Substitutions in a nanobody against a Massilia host attachment protein

The target was the host attachment protein from Massilia: MREKRMQTTWVIAADSSRARIFELEQDTSHLLEIEDMVNPEGRQTEREIEANQQHDVEMFSKQLGHYIDKACVEHRFDALTVIAPPKFLGLIRENLSDQSRRAVQEEIPKDIAWFEGHQIEEYLKARPH

The starting nanobody, numbered sequentially along its chain, was: QVQLVESGGGLVQTGDSLRLSCAASGRTSSINNMGWFRQAPGKERELVAAIDWDDGDKYYADFAKGRFTISRDNAKNMLYLRMSSLKPEDTAVYYCAARVELKDSRTGIVLQYWGQGTQVTVSS

Backbone model:
Amino acid sequence: MREKRMQTTWVIAADSSRARIFELEQDTSHLLEIEDMVNPEGRQTEREIEANQQHDVEMFSKQLGHYIDKACVEHRFDALTVIAPPKFLGLIRENLSDQSRRAVQEEIPKDIAWFEGHQIEEYLKARPH
Amino acid sequence: QVQLVESGGGLVQTGDSLRLSCAASGRTSSINNMGWFRQAPGKERELVAAIDWDDGDKYYADFAKGRFTISRDNAKNMLYLRMSSLKPEDTAVYYCAARVELKDSRTGIVLQYWGQGTQVTVSS
Repeated sequence: MREKRMQTTWVIAADSSRARIFELEQDTSHLLEIEDMVNPEGRQTEREIEANQQHDVEMFSKQLGHYIDKACVEHRFDALTVIAPPKFLGLIRENLSDQSRRAVQEEIPKDIAWFEGHQIEEYLKARPH
Repeated sequence: QVQLVESGGGLVQTGDSLRLSCAASGRTSSINNMGWFRQAPGKERELVAAIDWDDGDKYYADFAKGRFTISRDNAKNMLYLRMSSLKPEDTAVYYCAARVELKDSRTGIVLQYWGQGTQVTVSS
């Protein structure tokens, strides 16, 4: 009988300006931050900000999707948990390959990427399933 | 486009309670969440508590659990932090923060706003 391999789970906490990628330590549920991507912002009128930032956010979501898809092909994870506000969560999903999308085990529609890593960890531990 | 004004800080003694308030005004119809941060001299700003503006889901930092209560009044666009059993190490400037999603954004752009802060000083 084969020994079961321990599953490697990544947790992605992201919004339009920042993406945090963690590896979930299986035994302790500790999050090890392995990537912190930042999408810079500029100040203009609210209408002007929306027009400029929409394109930048689309490019950022493609950058994140490419990173995840590459990691998937390289077998760096078996499962994903994705945490993002609803619209950005949908944008992430659109930018994932079919293989990466199949690895998504949980989607959490929350805006918490602004938390520190240990606070995201505490939040996940405190949630009921 | 969103303005946050904190109030309720002051000088208190160890063991006292204090209630902080934050009034949100301007374009507040798309708040994702709000929270309280604090910053003591020589330290980095740290999250104290946060509340999801839609479903009321709450988060507390470990040092705040059991002593602090975050709450909201959506009708008044008010955020509160009730602090009890205050200790000298709670001395800090407390900031209200809001995460606001732009309503017409197709990509879910979120902006973050800060108040000016209110000083809390806890004497031994």

All structures and binding outcomes described here were computed rather than measured.

The first trial put aspartate in place of Asn32, leucine in place of Glu101 and histidine in place of Thr107. Asn32 had hydrogen-bonded to target Asp111, and Glu101 had grazed target Pro85 and Lys87. Thr107 had hydrogen-bonded to target Gln54 and rested against Val57, Glu58 and Leu91. The variant scored below the start, which remained the working design. His107 exchanged the bonds to target Gln54 for one to Glu58, while Asp32 placed a negative charge beside target Asp111. Repulsion between these carboxylates was a plausible cost.

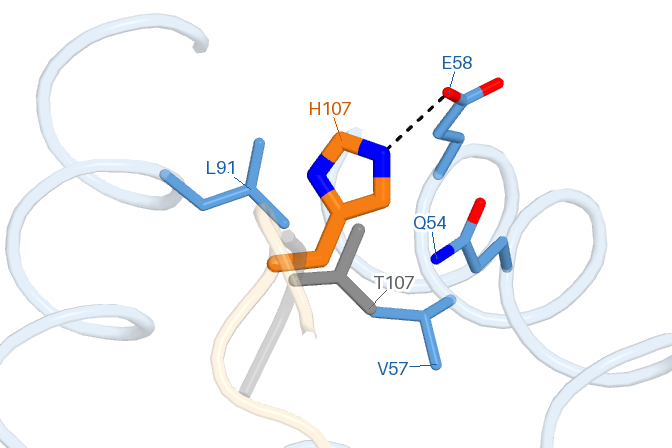
Histidine (orange) in place of Thr107 (gray), with target Gln54, Val57, Glu58 and Leu91 in blue. The close-ups each come from a single predicted structure, whose polar contacts are dashed; the text counts only contacts that most of the models share.

The second trial introduced tryptophan in place of Tyr59 and proline in place of Thr107. Tyr59 had lain against target Phe115 and Gln119 and hydrogen-bonded to Glu122. The result scored about level with the working design and was set aside. Both positions lost their hydrogen bonds, but Trp59 reached target Tyr123 and Pro107 still met target Gln54 and Val57, so packing may have compensated.

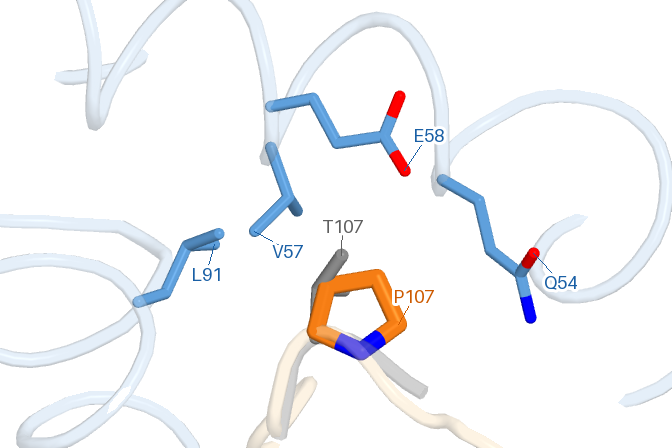
Proline in place of Thr107, with target Gln54, Val57, Glu58 and Leu91.

In the third trial, tyrosine took the place of both Gly35 and Arg99, and isoleucine that of Asp55. Gly35 had brushed target Trp114, Asp55 had formed a salt bridge with target Lys110, and Arg99 had paired with target Asp15 and Asp111 while lying against Trp114. The combination was far inferior by the score and was dropped. The nanobody could no longer be placed reliably on the target. Lost charge pairs and crowding near target Trp114 were both possible causes.

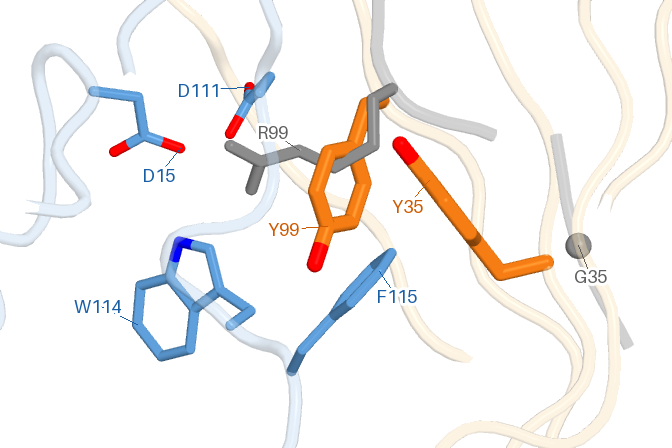
Tyrosines in place of Arg99 and Gly35, with target Asp15, Asp111, Trp114 and Phe115.

The fourth trial put threonine in place of Asn32, the hydrogen-bond partner of target Asp111, and methionine in place of Gln112, which had leaned on target Trp114. The pair was expected to help and entered the working design. Thr32 only grazed target Asp111, but Met112 stayed against target Trp114, joined by binder Leu47 and Ala50 as Ala97 withdrew. Binder Glu101 also gained a salt bridge to target Lys87. Flexible, nonpolar methionine may have suited the indole ring better than an amide did.

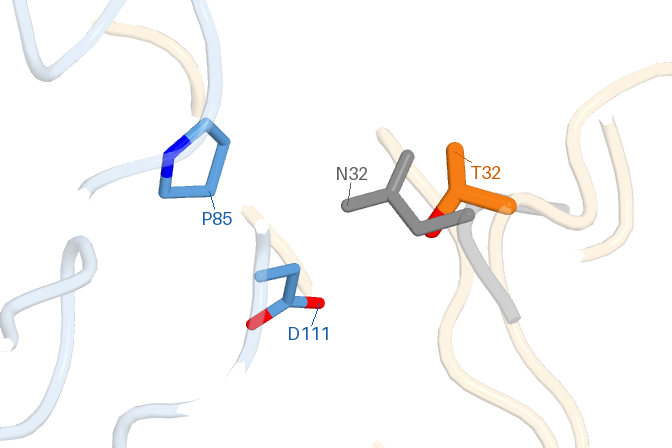
Threonine in place of Asn32, with target Pro85 and Asp111.

The fifth trial tested methionine in place of Asn33, which had lightly touched target Asp111 and Trp114, and aspartate in place of Lys103, at the edge of target Lys87. They were expected to make little difference and were not kept. Met33 settled against target Trp114 and Phe115, but binder Leu47 and Tyr59 lost their packing with target Gln119, perhaps cancelling the gain.

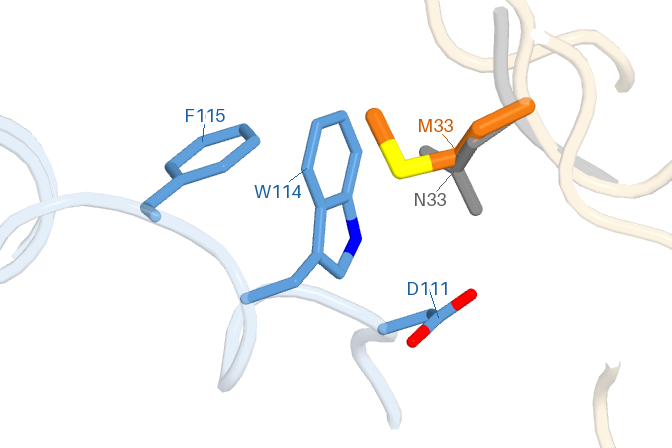
Methionine in place of Asn33, with target Asp111, Trp114 and Phe115.

The sixth trial put leucine in place of Trp53, glycine in place of Ile109 and isoleucine in place of Val110. Trp53 had made no lasting contact, Ile109 had rested on target Gln53, Gln54 and Val57, and the Val110 backbone had hydrogen-bonded to target Ser16. The variant scored above the working design and replaced it. Ile110 kept the backbone bond and reached target Pro85, a natural partner for a longer aliphatic side chain. Leu53 stayed clear of the target. Gly109 gave up its packing, possibly making room for binder Leu102, which now met target Glu50 and Gln53.

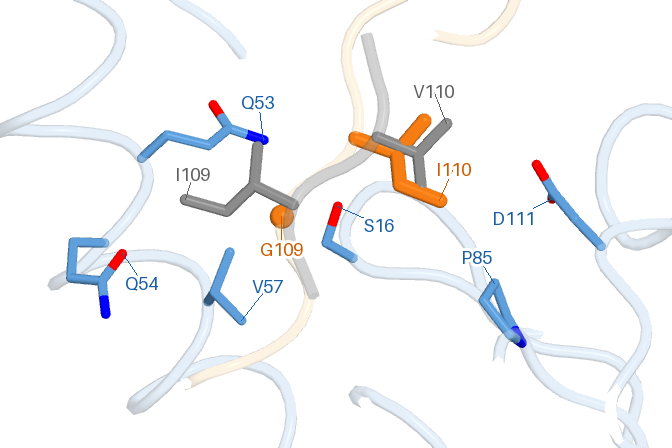
Isoleucine in place of Val110 and glycine in place of Ile109, with target Ser16, Gln53, Gln54, Val57 and Pro85.

The seventh trial brought tryptophan in place of Asp52, a salt-bridge partner of target Lys110, and tyrosine in place of Ile110, which had touched target Ser16 and Pro85. These substitutions were expected to hurt and were discarded. Tyr110 preserved both contacts, and Trp52 spread across target Lys110, Ile112, Phe115 and Tyr123. The broader contact may not have repaid the lost charge pair, although the bulk of Tyr110 could also have mattered.

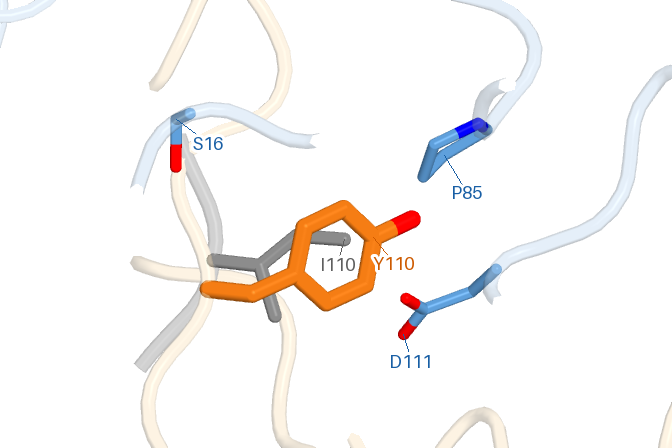
Tyrosine in place of Ile110, with target Ser16, Pro85 and Asp111.

The eighth trial put valine in place of Asp104 and histidine in place of Tyr113, which had skimmed target Gln54 and Glu46, respectively. The score was essentially unchanged, and the working design stood. Val104 met target Glu50, His113 had no steady partner, and binder Ser105 lost its backbone bond to target Lys87. Both substituted positions appeared peripheral.

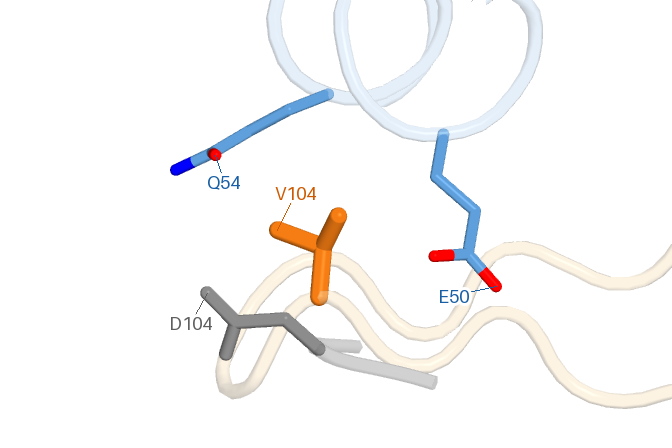
Valine in place of Asp104, with target Glu50 and Gln54.

The ninth trial combined glycine in place of Arg27, aspartate in place of Asn33 and asparagine in place of Asp55. Arg27 had formed a salt bridge with target Glu46 and Asp55 another with target Lys110, while Asn33 had bordered target Asp111. The variant scored far below the working design and was dropped. No dependable arrangement of the complex emerged, but removing two charge pairs while adding an acid near target Asp111 probably spoiled the electrostatic match.

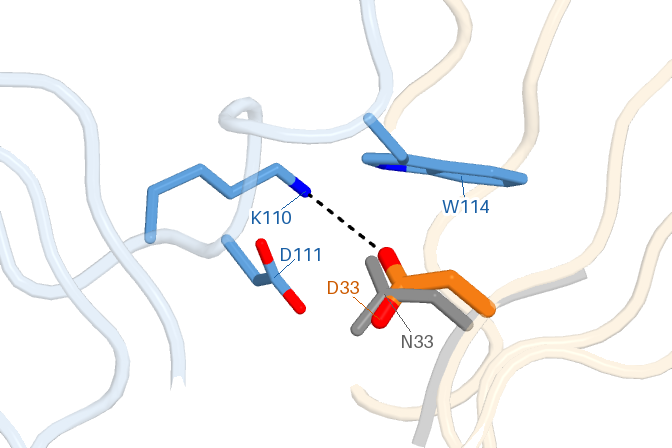
Aspartate in place of Asn33, with target Lys110, Asp111 and Trp114.

The tenth trial put glutamine in place of Tyr59, asparagine in place of Asp104 and arginine in place of Ser105. Tyr59 had engaged target Phe115, Gln119, Glu122 and Tyr123, Asp104 had grazed target Gln54, and the Ser105 backbone had bonded to target Lys87. The variant was comparable by the score and was not adopted. Gln59 retained only target Phe115, the other new residues touched little, and binder Leu47 lost its backbone bond to target Gln119. New contacts between binder Tyr113 and target Glu46 may have offset the losses.

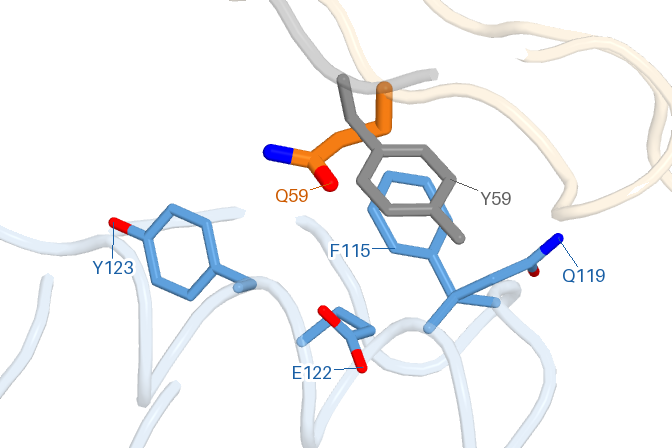
Glutamine in place of Tyr59, with target Phe115, Gln119, Glu122 and Tyr123.

The eleventh trial put glycine in place of both Arg27, the partner of target Glu46, and Thr107, which had contacted target Gln54, Val57, Glu58 and Leu91. The variant was superior by the score and became the working design. Both positions lost most or all of their contact, while binder Glu101 added packing against target Lys87. The contacts did not readily explain the gain, though glycine might have let the CDR3 loop settle with less strain.

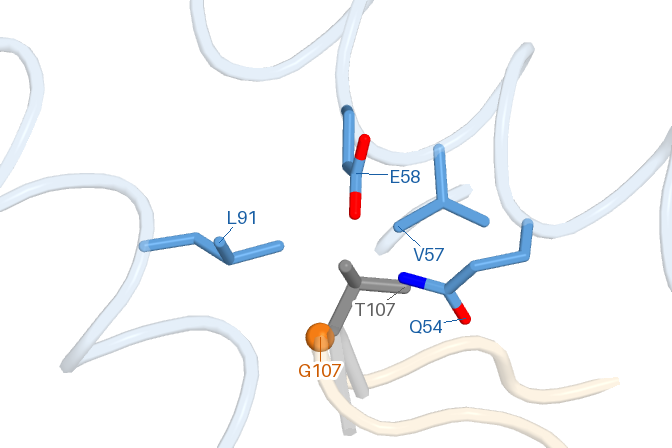
Glycine in place of Thr107, with target Gln54, Val57, Glu58 and Leu91.

The twelfth trial introduced methionine in place of Gly35, phenylalanine in place of Ala50 and tryptophan in place of Arg99. All three had bordered target Trp114, with Ala50 also on target Phe115 and Arg99 bridging target Asp15 and Asp111. The set was expected to hurt greatly and was rejected. The nanobody shifted, both salt bridges vanished, and none of the new side chains packed against target Trp114. Excess bulk and lost charge probably both contributed.

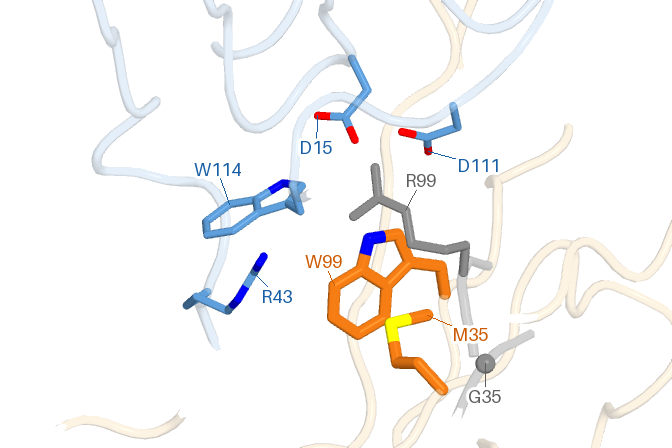
Tryptophan in place of Arg99 and methionine in place of Gly35, with target Asp15, Arg43, Asp111 and Trp114.

The thirteenth trial put histidine in place of Thr32 and tyrosine in place of Leu111, which had made glancing contact with target Asp111 and Gln53, respectively. It scored below the working design, which was retained. His32 found no stable partner, Tyr111 reached target Ile49, and hydrogen bonds to target Gln119 and Tyr123 disappeared. Those bonds had also been lost in the tenth trial without a net penalty, so the cause remained unclear.

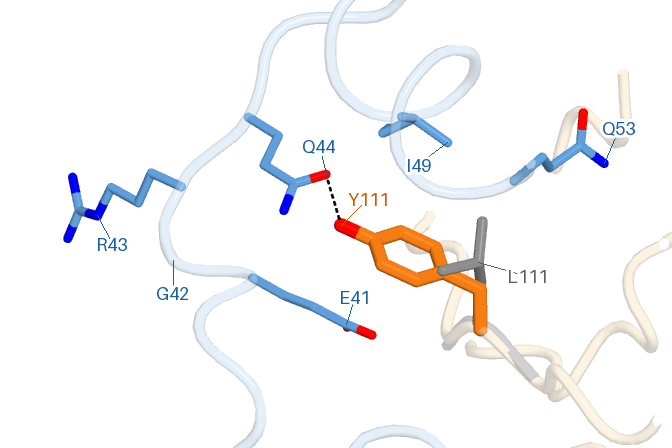
Tyrosine in place of Leu111, with target Arg43, Gln44, Ile49 and Gln53.

The fourteenth trial tested methionine in place of Arg99, glutamine in place of Gly107 and leucine in place of Gly109. Arg99 had paired with target Asp15 and Asp111, and both glycines had skimmed the surface around target Val57. The variant was far inferior by the score and was not kept. Gln107 and Leu109 added contacts, and Met99 still lay against target Trp114, but the salt bridges at position 99 were gone, as was that between binder Glu101 and target Lys87. Packing apparently could not replace charge pairing.

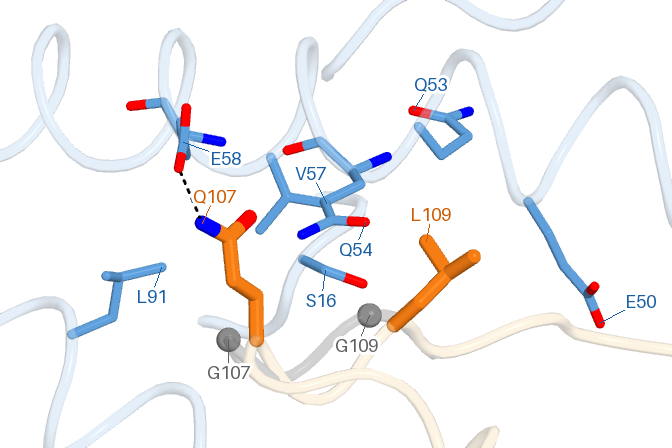
Glutamine in place of Gly107 and leucine in place of Gly109, with target Gln53, Gln54, Val57, Glu58 and Leu91.

The fifteenth trial put glutamate in place of Asp57, arginine in place of Tyr59 and leucine in place of Asp104. Asp57 had bonded to target Lys110 and Tyr123, Tyr59 had engaged target Phe115, Gln119, Glu122 and Tyr123, and Asp104 had sat near the like charge of target Glu50. The variant scored far below the working design and was discarded. Glu57 kept the salt bridge, Arg59 lost target Gln119 and Glu122, and Leu104 lay on target Gln53, Gln54 and Val57. Positions 59 and 104 had tolerated other residues, so the longer acid, the new positive charge or a rearranged CDR3 may have been responsible.

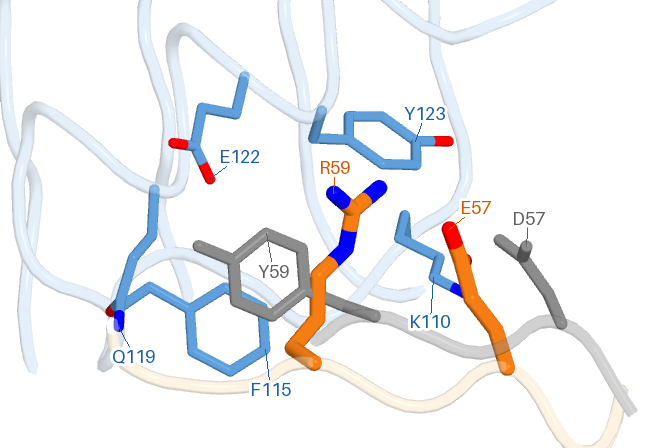
Arginine in place of Tyr59 and glutamate in place of Asp57, with target Lys110, Phe115, Gln119, Glu122 and Tyr123.

The best design came from the eleventh trial and carried Gly27, Thr32, Leu53, Gly107, Gly109, Ile110 and Met112. It scored far above the start, and its interface was predicted with confidence.

Its sequence was: QVQLVESGGGLVQTGDSLRLSCAASGGTSSITNMGWFRQAPGKERELVAAIDLDDGDKYYADFAKGRFTISRDNAKNMLYLRMSSLKPEDTAVYYCAARVELKDSRGGGILMYWGQGTQVTVSS

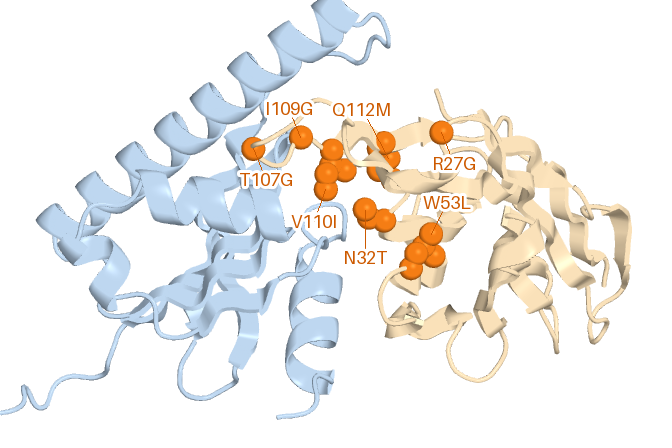
The final complex, with the target in pale blue, the binder in pale orange and the side chains that differ from the start as orange spheres.

The predictions favored a binder that surrounded target Trp114 and Phe115 with nonpolar side chains and matched the charges nearby. Binder Phe37, Leu47, Ala50 and Met112 supplied the nonpolar surface, assisted by the more replaceable Tyr59. Binder Asp52, Asp55 and Asp57 paired with target Lys110, binder Arg99 with target Asp15 and Asp111, and binder Glu101 with target Lys87. Further along CDR3, the favored pattern was glycine at 107 and 109, followed by an isoleucine that reached target Pro85 and kept its backbone bond to target Ser16.

The predictions disfavored variants that removed binder Arg99, Asp52 or Asp55, added bulk at binder position 35, or placed an acid at binder position 32 or 33, beside target Asp111. Because every trial combined substitutions, these preferences remained inferences, but added contact area was repeatedly a poor trade for a salt bridge near the center of the interface.